# Reading a minibinder's interface with a PadR regulator

The target was a PadR family transcriptional regulator from Actinomycetes.

Target sequence: MRAALGILVLRALEAGPSYGYAIISDLAAHGLGTVKGGTLYPLLTRYERAGYVTAEWRAGDGGPGRKYFSLTESGREALERLRGSWRLFASNADDYLTGTAGKDLG

Starting binder sequence: MLEPYKAEYRRMTANVRTEDEILAASDAAYDLFDEILGGLGLMPEAEEIFNWMDYEKDRWIRENR

The predicted pose of the binder on its target:
């Protein structure tokens, strides 16, 4: 889910600056699935334009290097709000998927 | 092995004129290369080409302000 991914990307940056491939690797290592570059890179660009992250290029030894992203204060605030929204969504989705509500034979 | 991907990105972006156009073309390239490279997550080659494209996009924006 794109909303879940957006939260996870901000969370990956909470520990410090990181770059796209490192974020993909971190999420996979935590069992959160393999995020495609075609999904992640546009998301990071969108966050940069929205002011949730800043970015800088670090020079590479024979190539363009890596673009490192850092959370801004606005990005940290968004992460906290989205954590709350995610917890509510996850709880409601679990209830719906398990059918735990509404079944009563009296 | 990266040269075919770079050539295709250059072709896809050859006629862009605005920031919105380079972003759309870059997004399309990212999607295309995910399909070709098999959903690449952890492959070093995928990192190289995605970083290169991202650098070229940023350079275009900087040079065309």
């Amino acid at each position: 889910m794109r909303a879940a991914l957006g939260i996870l990307v901000l969370r990956a940056l909470e520990a410090g600056p990181s770059y796209g491939y490192a974020i993909i690797s971190d999420l996979a290592a935590h069992g959160l699935g393999t995020v495609k570059g075609g999904t992640l890179y546009p998301l990071l660009t969108r966050y940069e334009r929205a002011g949730y992250v800043t970015a800088e290029w670090r020079a590479g030894d024979g190539g363009p290097g890596r673009k490192y992203f850092s959370l801004t204060e606005s990005g940290r605030e968004a992460l906290e709000r989205l954590r709350g929204s995610w917890r509510l969504f996850a709880s409601n989705a679990d209830d719906y998927l398990t059918g735990t509500a509404g079944k009563d034979l009296g | 092995m990266l040269e075919p991907y770079k050539a295709e990105y250059r072709r896809m972006t050859a006629n862009v004129r605005t920031e919105d156009e380079i972003l759309a073309a870059s997004d399309a390239a990212y999607d295309l290369f995910d399909e070709i490279l098999g959903g690449l997550g952890l492959m070093p080659e995928a990192e190289e080409i995605f970083n290169w494209m991202d650098y070229e996009k940023d350079r275009w924006i900087r040079e065309n302000r």

All structures and binding outcomes described here are predictions, with no laboratory measurements behind them.

## Helix 3 and the target's tyrosines

The first variant, F to L at position 50 of the binder, ranked about the same as the starting design. In helix 3, F50 had rested against target G37 and Y41, while the smaller leucine reached only Y41. The aromatic ring seemed dispensable, but the start remained the parent sequence, the running best on which each variant was built.

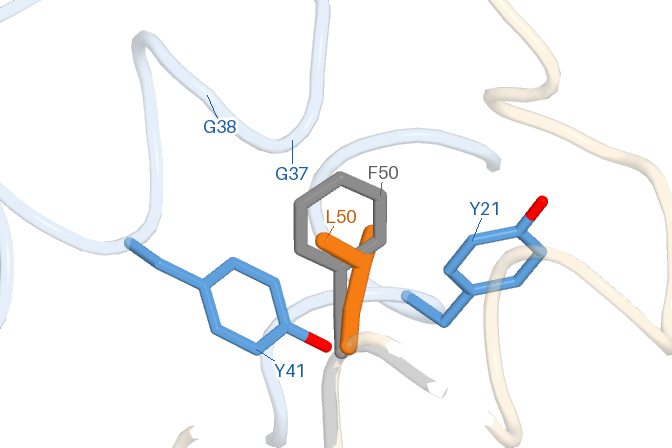
F to L at position 50, with the old side chain in gray, the new one in orange, and target Y21, G37, G38 and Y41 in blue. Throughout, dashed lines are the polar contacts of just the one model drawn; some don't hold up in repeat predictions, and the text doesn't count them.

E to D at position 47 also left predicted binding essentially unchanged. The shorter acid kept both the packing against target Y21 and the salt bridge to target R66, although binder N51 lost its hydrogen bond to target Y41. The mutation was not kept.

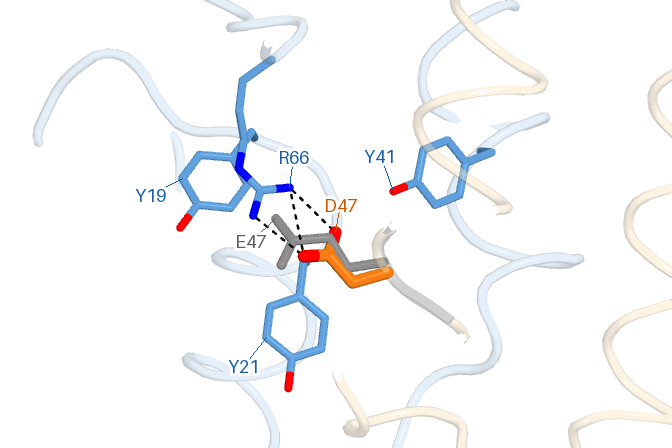
E to D at position 47, with target Y19, Y21, Y41 and R66.

The next variant combined L to I at position 23, F to L at position 50 and D to A at position 54, and was predicted to bind more tightly. In helix 2, I23 retained leucine's contact with target R49 and added T45. L50 still met target G37 and Y41, and A54, like the aspartate, lay against target Y41 and W57. Removing a charge beside those rings may have helped, as may the extra packing at position 23, but no single mutation could be credited. All three entered the parent sequence.

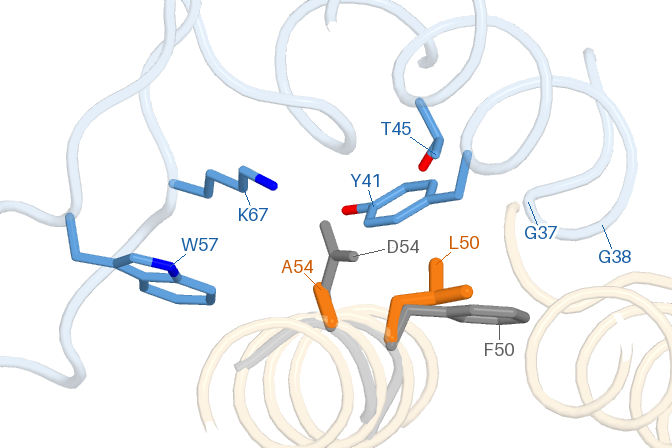
D to A at position 54 and F to L at position 50, with target residues including G37, Y41 and W57.

## Around target G37 and R49

L to M at position 40 made little difference to the prediction and was set aside. The leucine had only grazed target G37, and methionine found no lasting contact, suggesting that little of the interface depended on this spot.

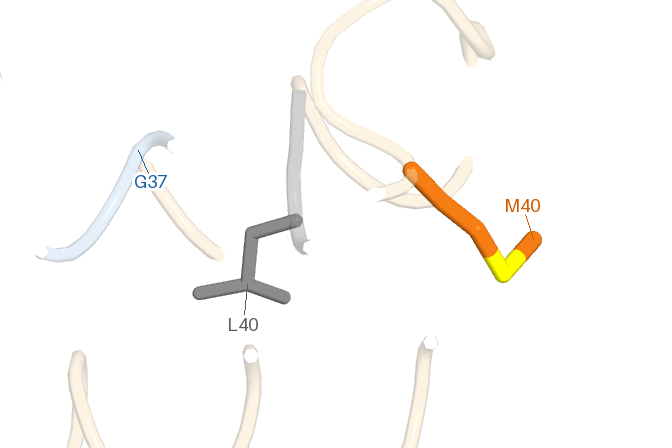
L to M at position 40, with target G37.

I to E at position 23 was computed to be unfavorable. An acid near target R49 might have formed a salt bridge, but glutamate merely brushed target T45 and R49 where isoleucine had packed against them. Arginine has a hydrocarbon stem as well as a charged tip, so a nonpolar neighbor can suit it well.

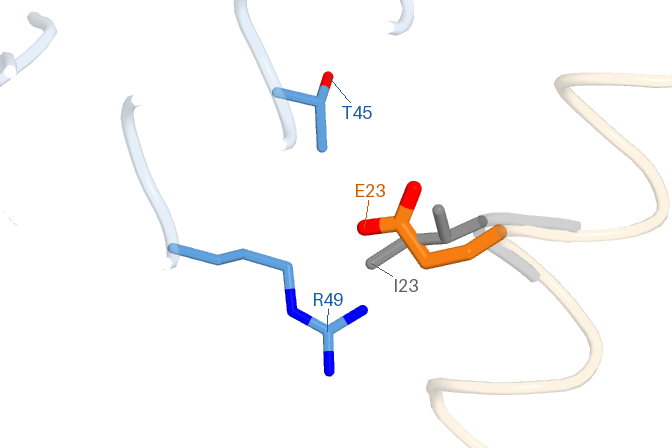
I to E at position 23, with target T45 and R49.

With L to K at position 50, the binder ranked far worse. Leucine had covered target G37 and Y41, whereas the lysine variant could not be placed reliably on the target. A likely reason was the cost of burying a charge against a glycine and an aromatic ring.

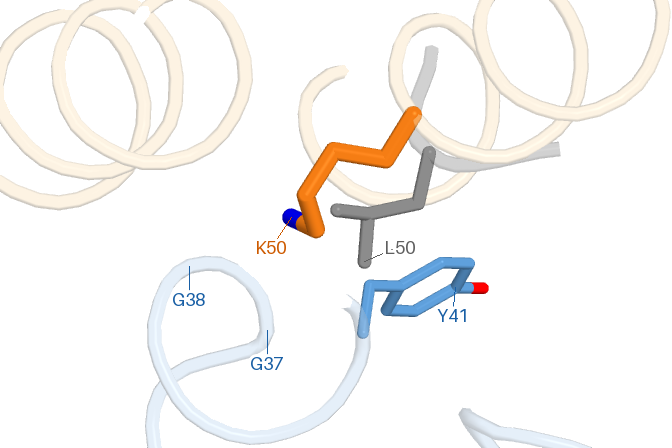
L to K at position 50, with target G37, G38 and Y41.

D to Q at position 20 came out level with the parent sequence. The aspartate's salt bridge to target R49 disappeared, and glutamine made no stable contact in its place. That bridge apparently contributed little, as is common when water competes for the charges. The parent sequence kept D20.

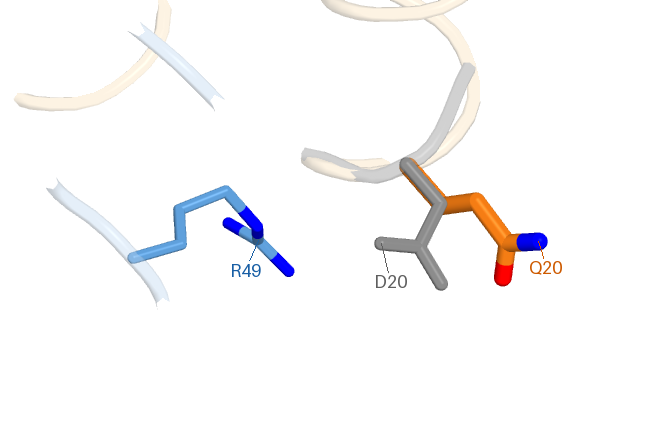
D to Q at position 20, with target R49.

## Across target Y21, G38 and T45

E to W at position 47 was predicted to diminish binding. Glutamate had touched target Y21 and paired with target R66. Tryptophan spread over target G20, Y21 and Y41 but gave up the salt bridge, and among other shifts, binder Y30 lost contact with target G38. The broader packing seemingly did not repay those losses.

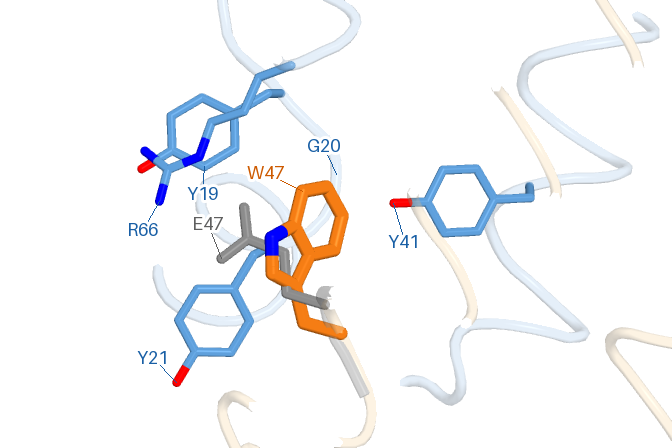
E to W at position 47, with target Y19, G20, Y21, Y41 and R66.

D to A at position 31 came out ahead in the prediction and was carried forward. Both side chains only skimmed target G38, but other contacts moved. Binder D34 gained a hydrogen bond to the backbone of target G37, L50 reached target Y21, and Y30 let go of target G38. Alanine favors helices and carries no charge, so it may have steadied helix 2 between the acidic D27 and D34.

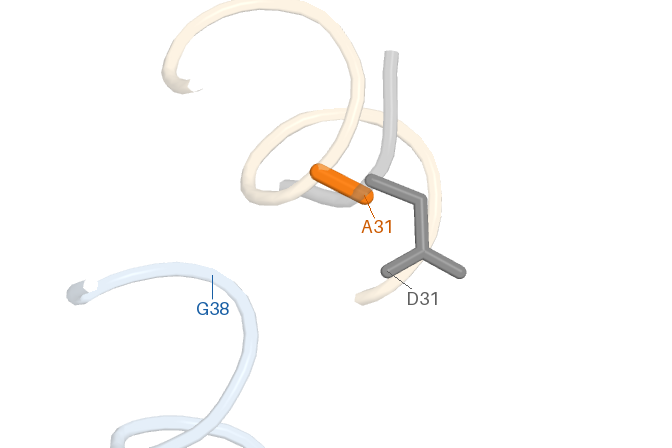
D to A at position 31, with target G38.

The variant with I to Q at position 23 was predicted to bind much more weakly. Glutamine stayed against target R49 but lost T45. Despite some new contacts elsewhere, L50 also parted from target Y21 and A54 from target Y41. Together with the glutamate result, this pointed to a preference for nonpolar packing at position 23.

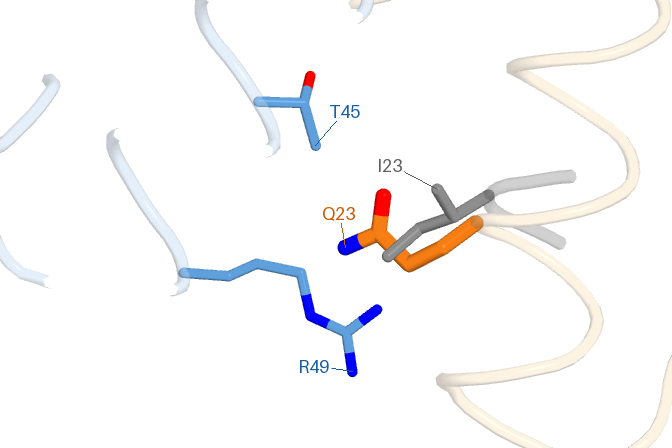
I to Q at position 23, with target T45 and R49.

## The surface around target Y41

Together, Y to F at position 30, E to K at position 47 and L to F at position 50 were computed to be strongly unfavorable. Both phenylalanines preserved the earlier packing, and F30 added target G38. K47 still touched target Y21 but could not pair with R66, and binder N51 lost its hydrogen bond to target Y41. The charge reversal was a plausible cause, though it was never tested alone.

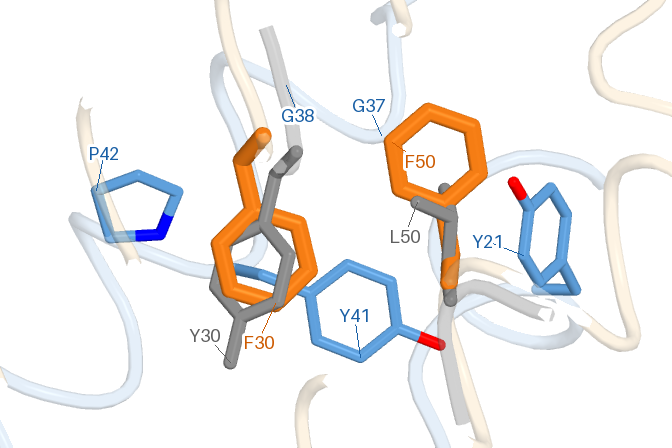
L to F at position 50 and Y to F at position 30, with target Y21, G37, G38, Y41 and P42.

On its own, L to F at position 50 ranked worse. The ring met target G37 and Y41 but missed Y21, and binder D34 lost its hydrogen bond to the target G37 backbone. Leucine and phenylalanine had been about equal in the starting design, so the preference probably depended on the mutations adopted since.

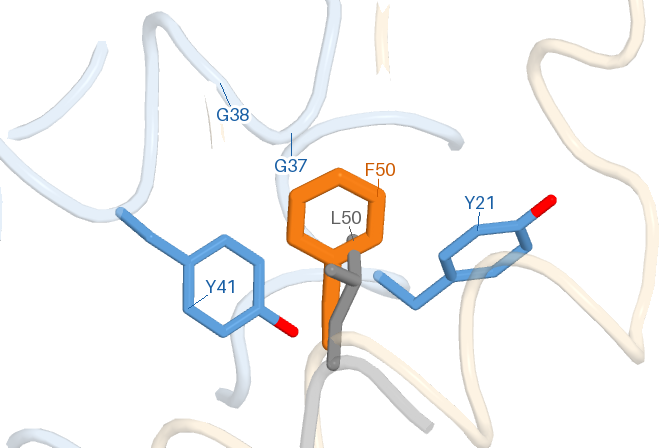
L to F at position 50, with target Y21, G37, G38 and Y41.

A variant carrying I to S at position 23, D to L at position 34 and E to M at position 48 came out far behind in the prediction, with no trustworthy bound structure. In the parent sequence, I23 had met target T45 and R49, D34 had hydrogen-bonded to the backbone of target G37 and G38, and binder E48 had touched target P64. A leucine side chain cannot form those hydrogen bonds and serine offers little packing, but the effects could not be separated.

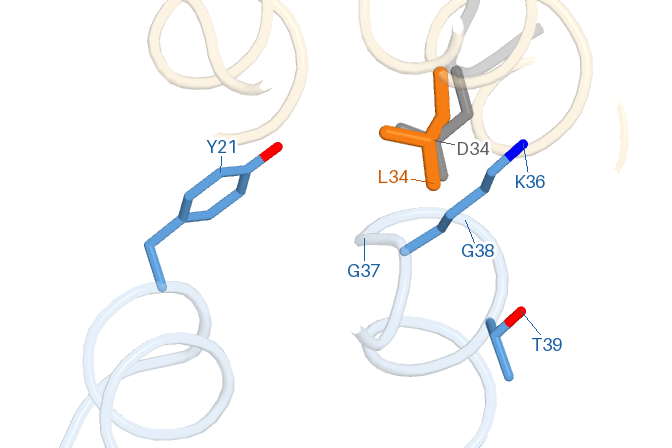
D to L at position 34, with the variant laid onto the parent's pose beside target Y21 and K36 to T39.

L to S at position 50 was predicted to diminish binding sharply. Of leucine's target partners Y21, G37 and Y41, serine retained only Y41. Hydrogen bonds from D34 to target G38 and from N51 to target Y41 also vanished. A small polar residue appeared unable to fill this space and support the surrounding contacts.

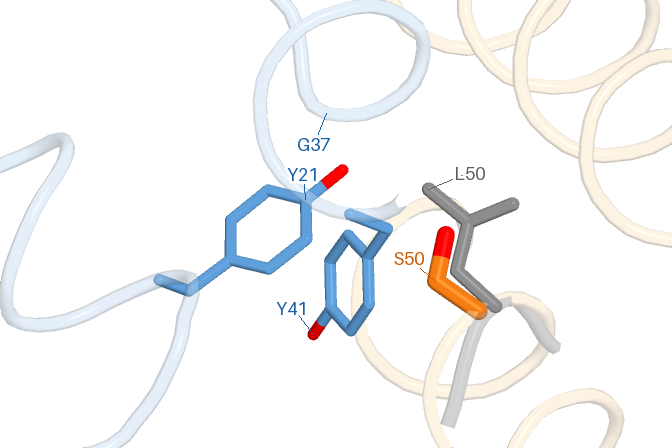
L to S at position 50, with target Y21, G37 and Y41.

## Helix 3 and the target's strands and loop

The combination of E to D at position 19, I to Q at position 23 and N to E at position 51 ranked far worse. E51 kept the hydrogen bond to target Y41, packed against target Y41 and R66, and bonded to the target K67 backbone. However, D19 lost the salt bridge to target R49, and Q23 touched only target T45. Since Q23 alone had already been very unfavorable, the effects of the other two mutations remained uncertain.

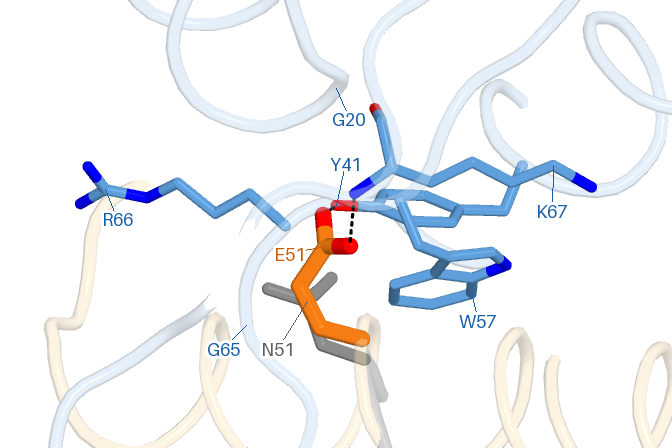
N to E at position 51, with target residues including Y41, R66 and K67.

With E to D at position 48, the binder was predicted to bind more weakly. Its glutamate had leaned on P64 in a target loop, and aspartate, one carbon shorter, apparently fell short. The D34 hydrogen bond to target G37 and the L50 contact with target Y21 were lost too, although binder L42 gained contacts with target Y21 and I24.

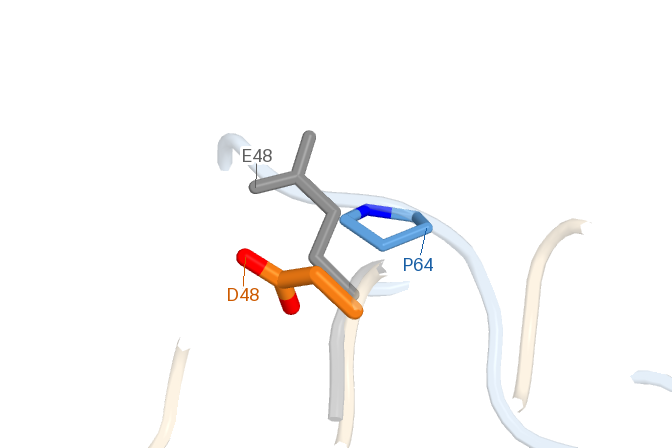
E to D at position 48, with target P64.

Y to I at position 55 was computed to be highly unfavorable. Tyrosine had lain against target W57, and a compact, branched isoleucine may have been a poor substitute for its flat ring. No dependable model of the complex emerged to check that idea.

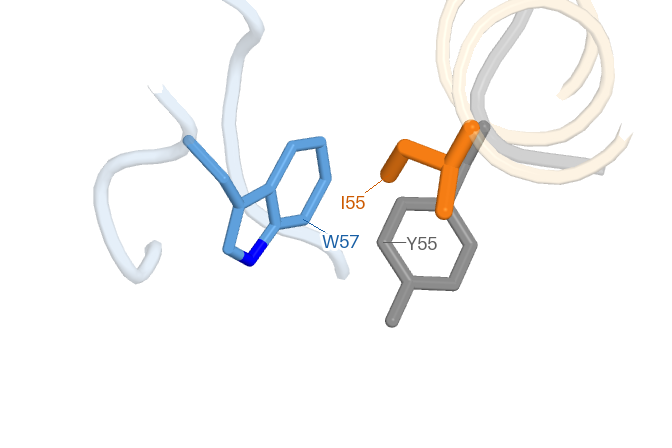
Y to I at position 55, with target W57.

M to V at position 53 was predicted to boost binding greatly, and it joined the parent sequence. Neither residue made consistent contact with the target. Elsewhere, D34 lost its packing on target K36 and its hydrogen bond to target G37, while L50 moved off target Y21. The contacts did not explain the gain, though better packing within the binder was one possibility.

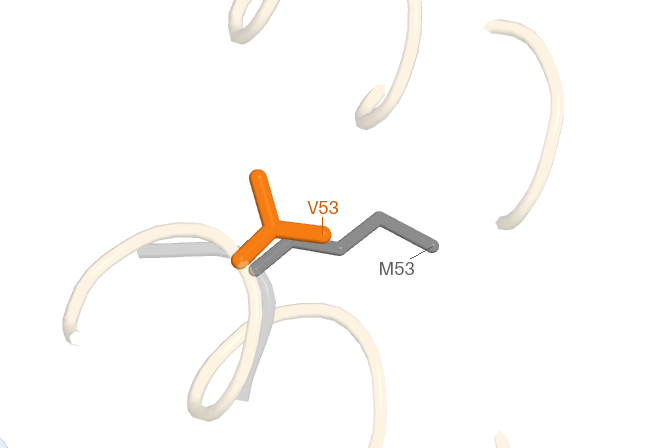
M to V at position 53, with no target residue close enough to be drawn.

## What this target wants from a binder

The best design ranked far better than the start. It carried L to I at position 23, D to A at position 31, F to L at position 50, M to V at position 53 and D to A at position 54.

Final binder sequence: MLEPYKAEYRRMTANVRTEDEIIAASDAAYALFDEILGGLGLMPEAEEILNWVAYEKDRWIRENR

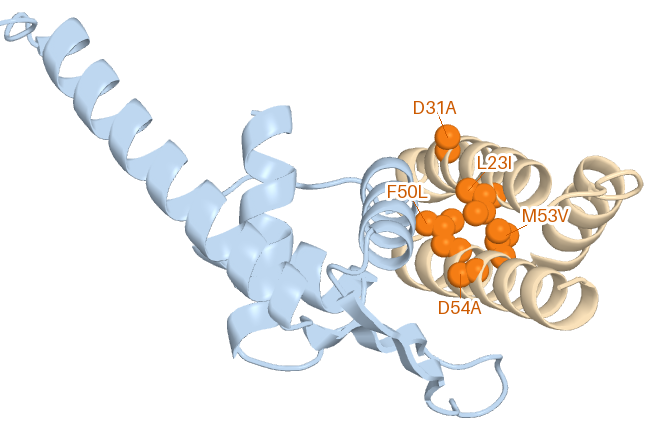
The final complex, with the target in pale blue, the binder in pale orange and side chains that differ from the start as orange spheres.

The predictions favored an interface carried by isoleucine at position 23 against target T45 and R49, leucine at position 50 against target G37 and Y41, and tyrosine at position 55 against target W57. Around these, they preferred an acid of either length at position 47 to pair with target R66, and glutamate over aspartate at position 48. Alanine at position 31 and valine at position 53 were favored despite little or no direct contact, while alanine at position 54 was tested only in combination.

In the final model, D27 and Y30 also packed against target P42, D34 hydrogen-bonded to the target G38 backbone, and N51 to target Y41. E19 and D58 formed salt bridges with target R49 and K67, respectively. None of these binder residues was mutated alone, so their individual importance stayed open.

The predictions argued against polar or charged side chains at positions 23 and 50, tryptophan in place of the acid at position 47, and isoleucine in place of the ring at position 55. Overall, they favored side chains matched in size and polarity to the facing surface, and extra contacts alone were an unreliable guide to tighter predicted binding.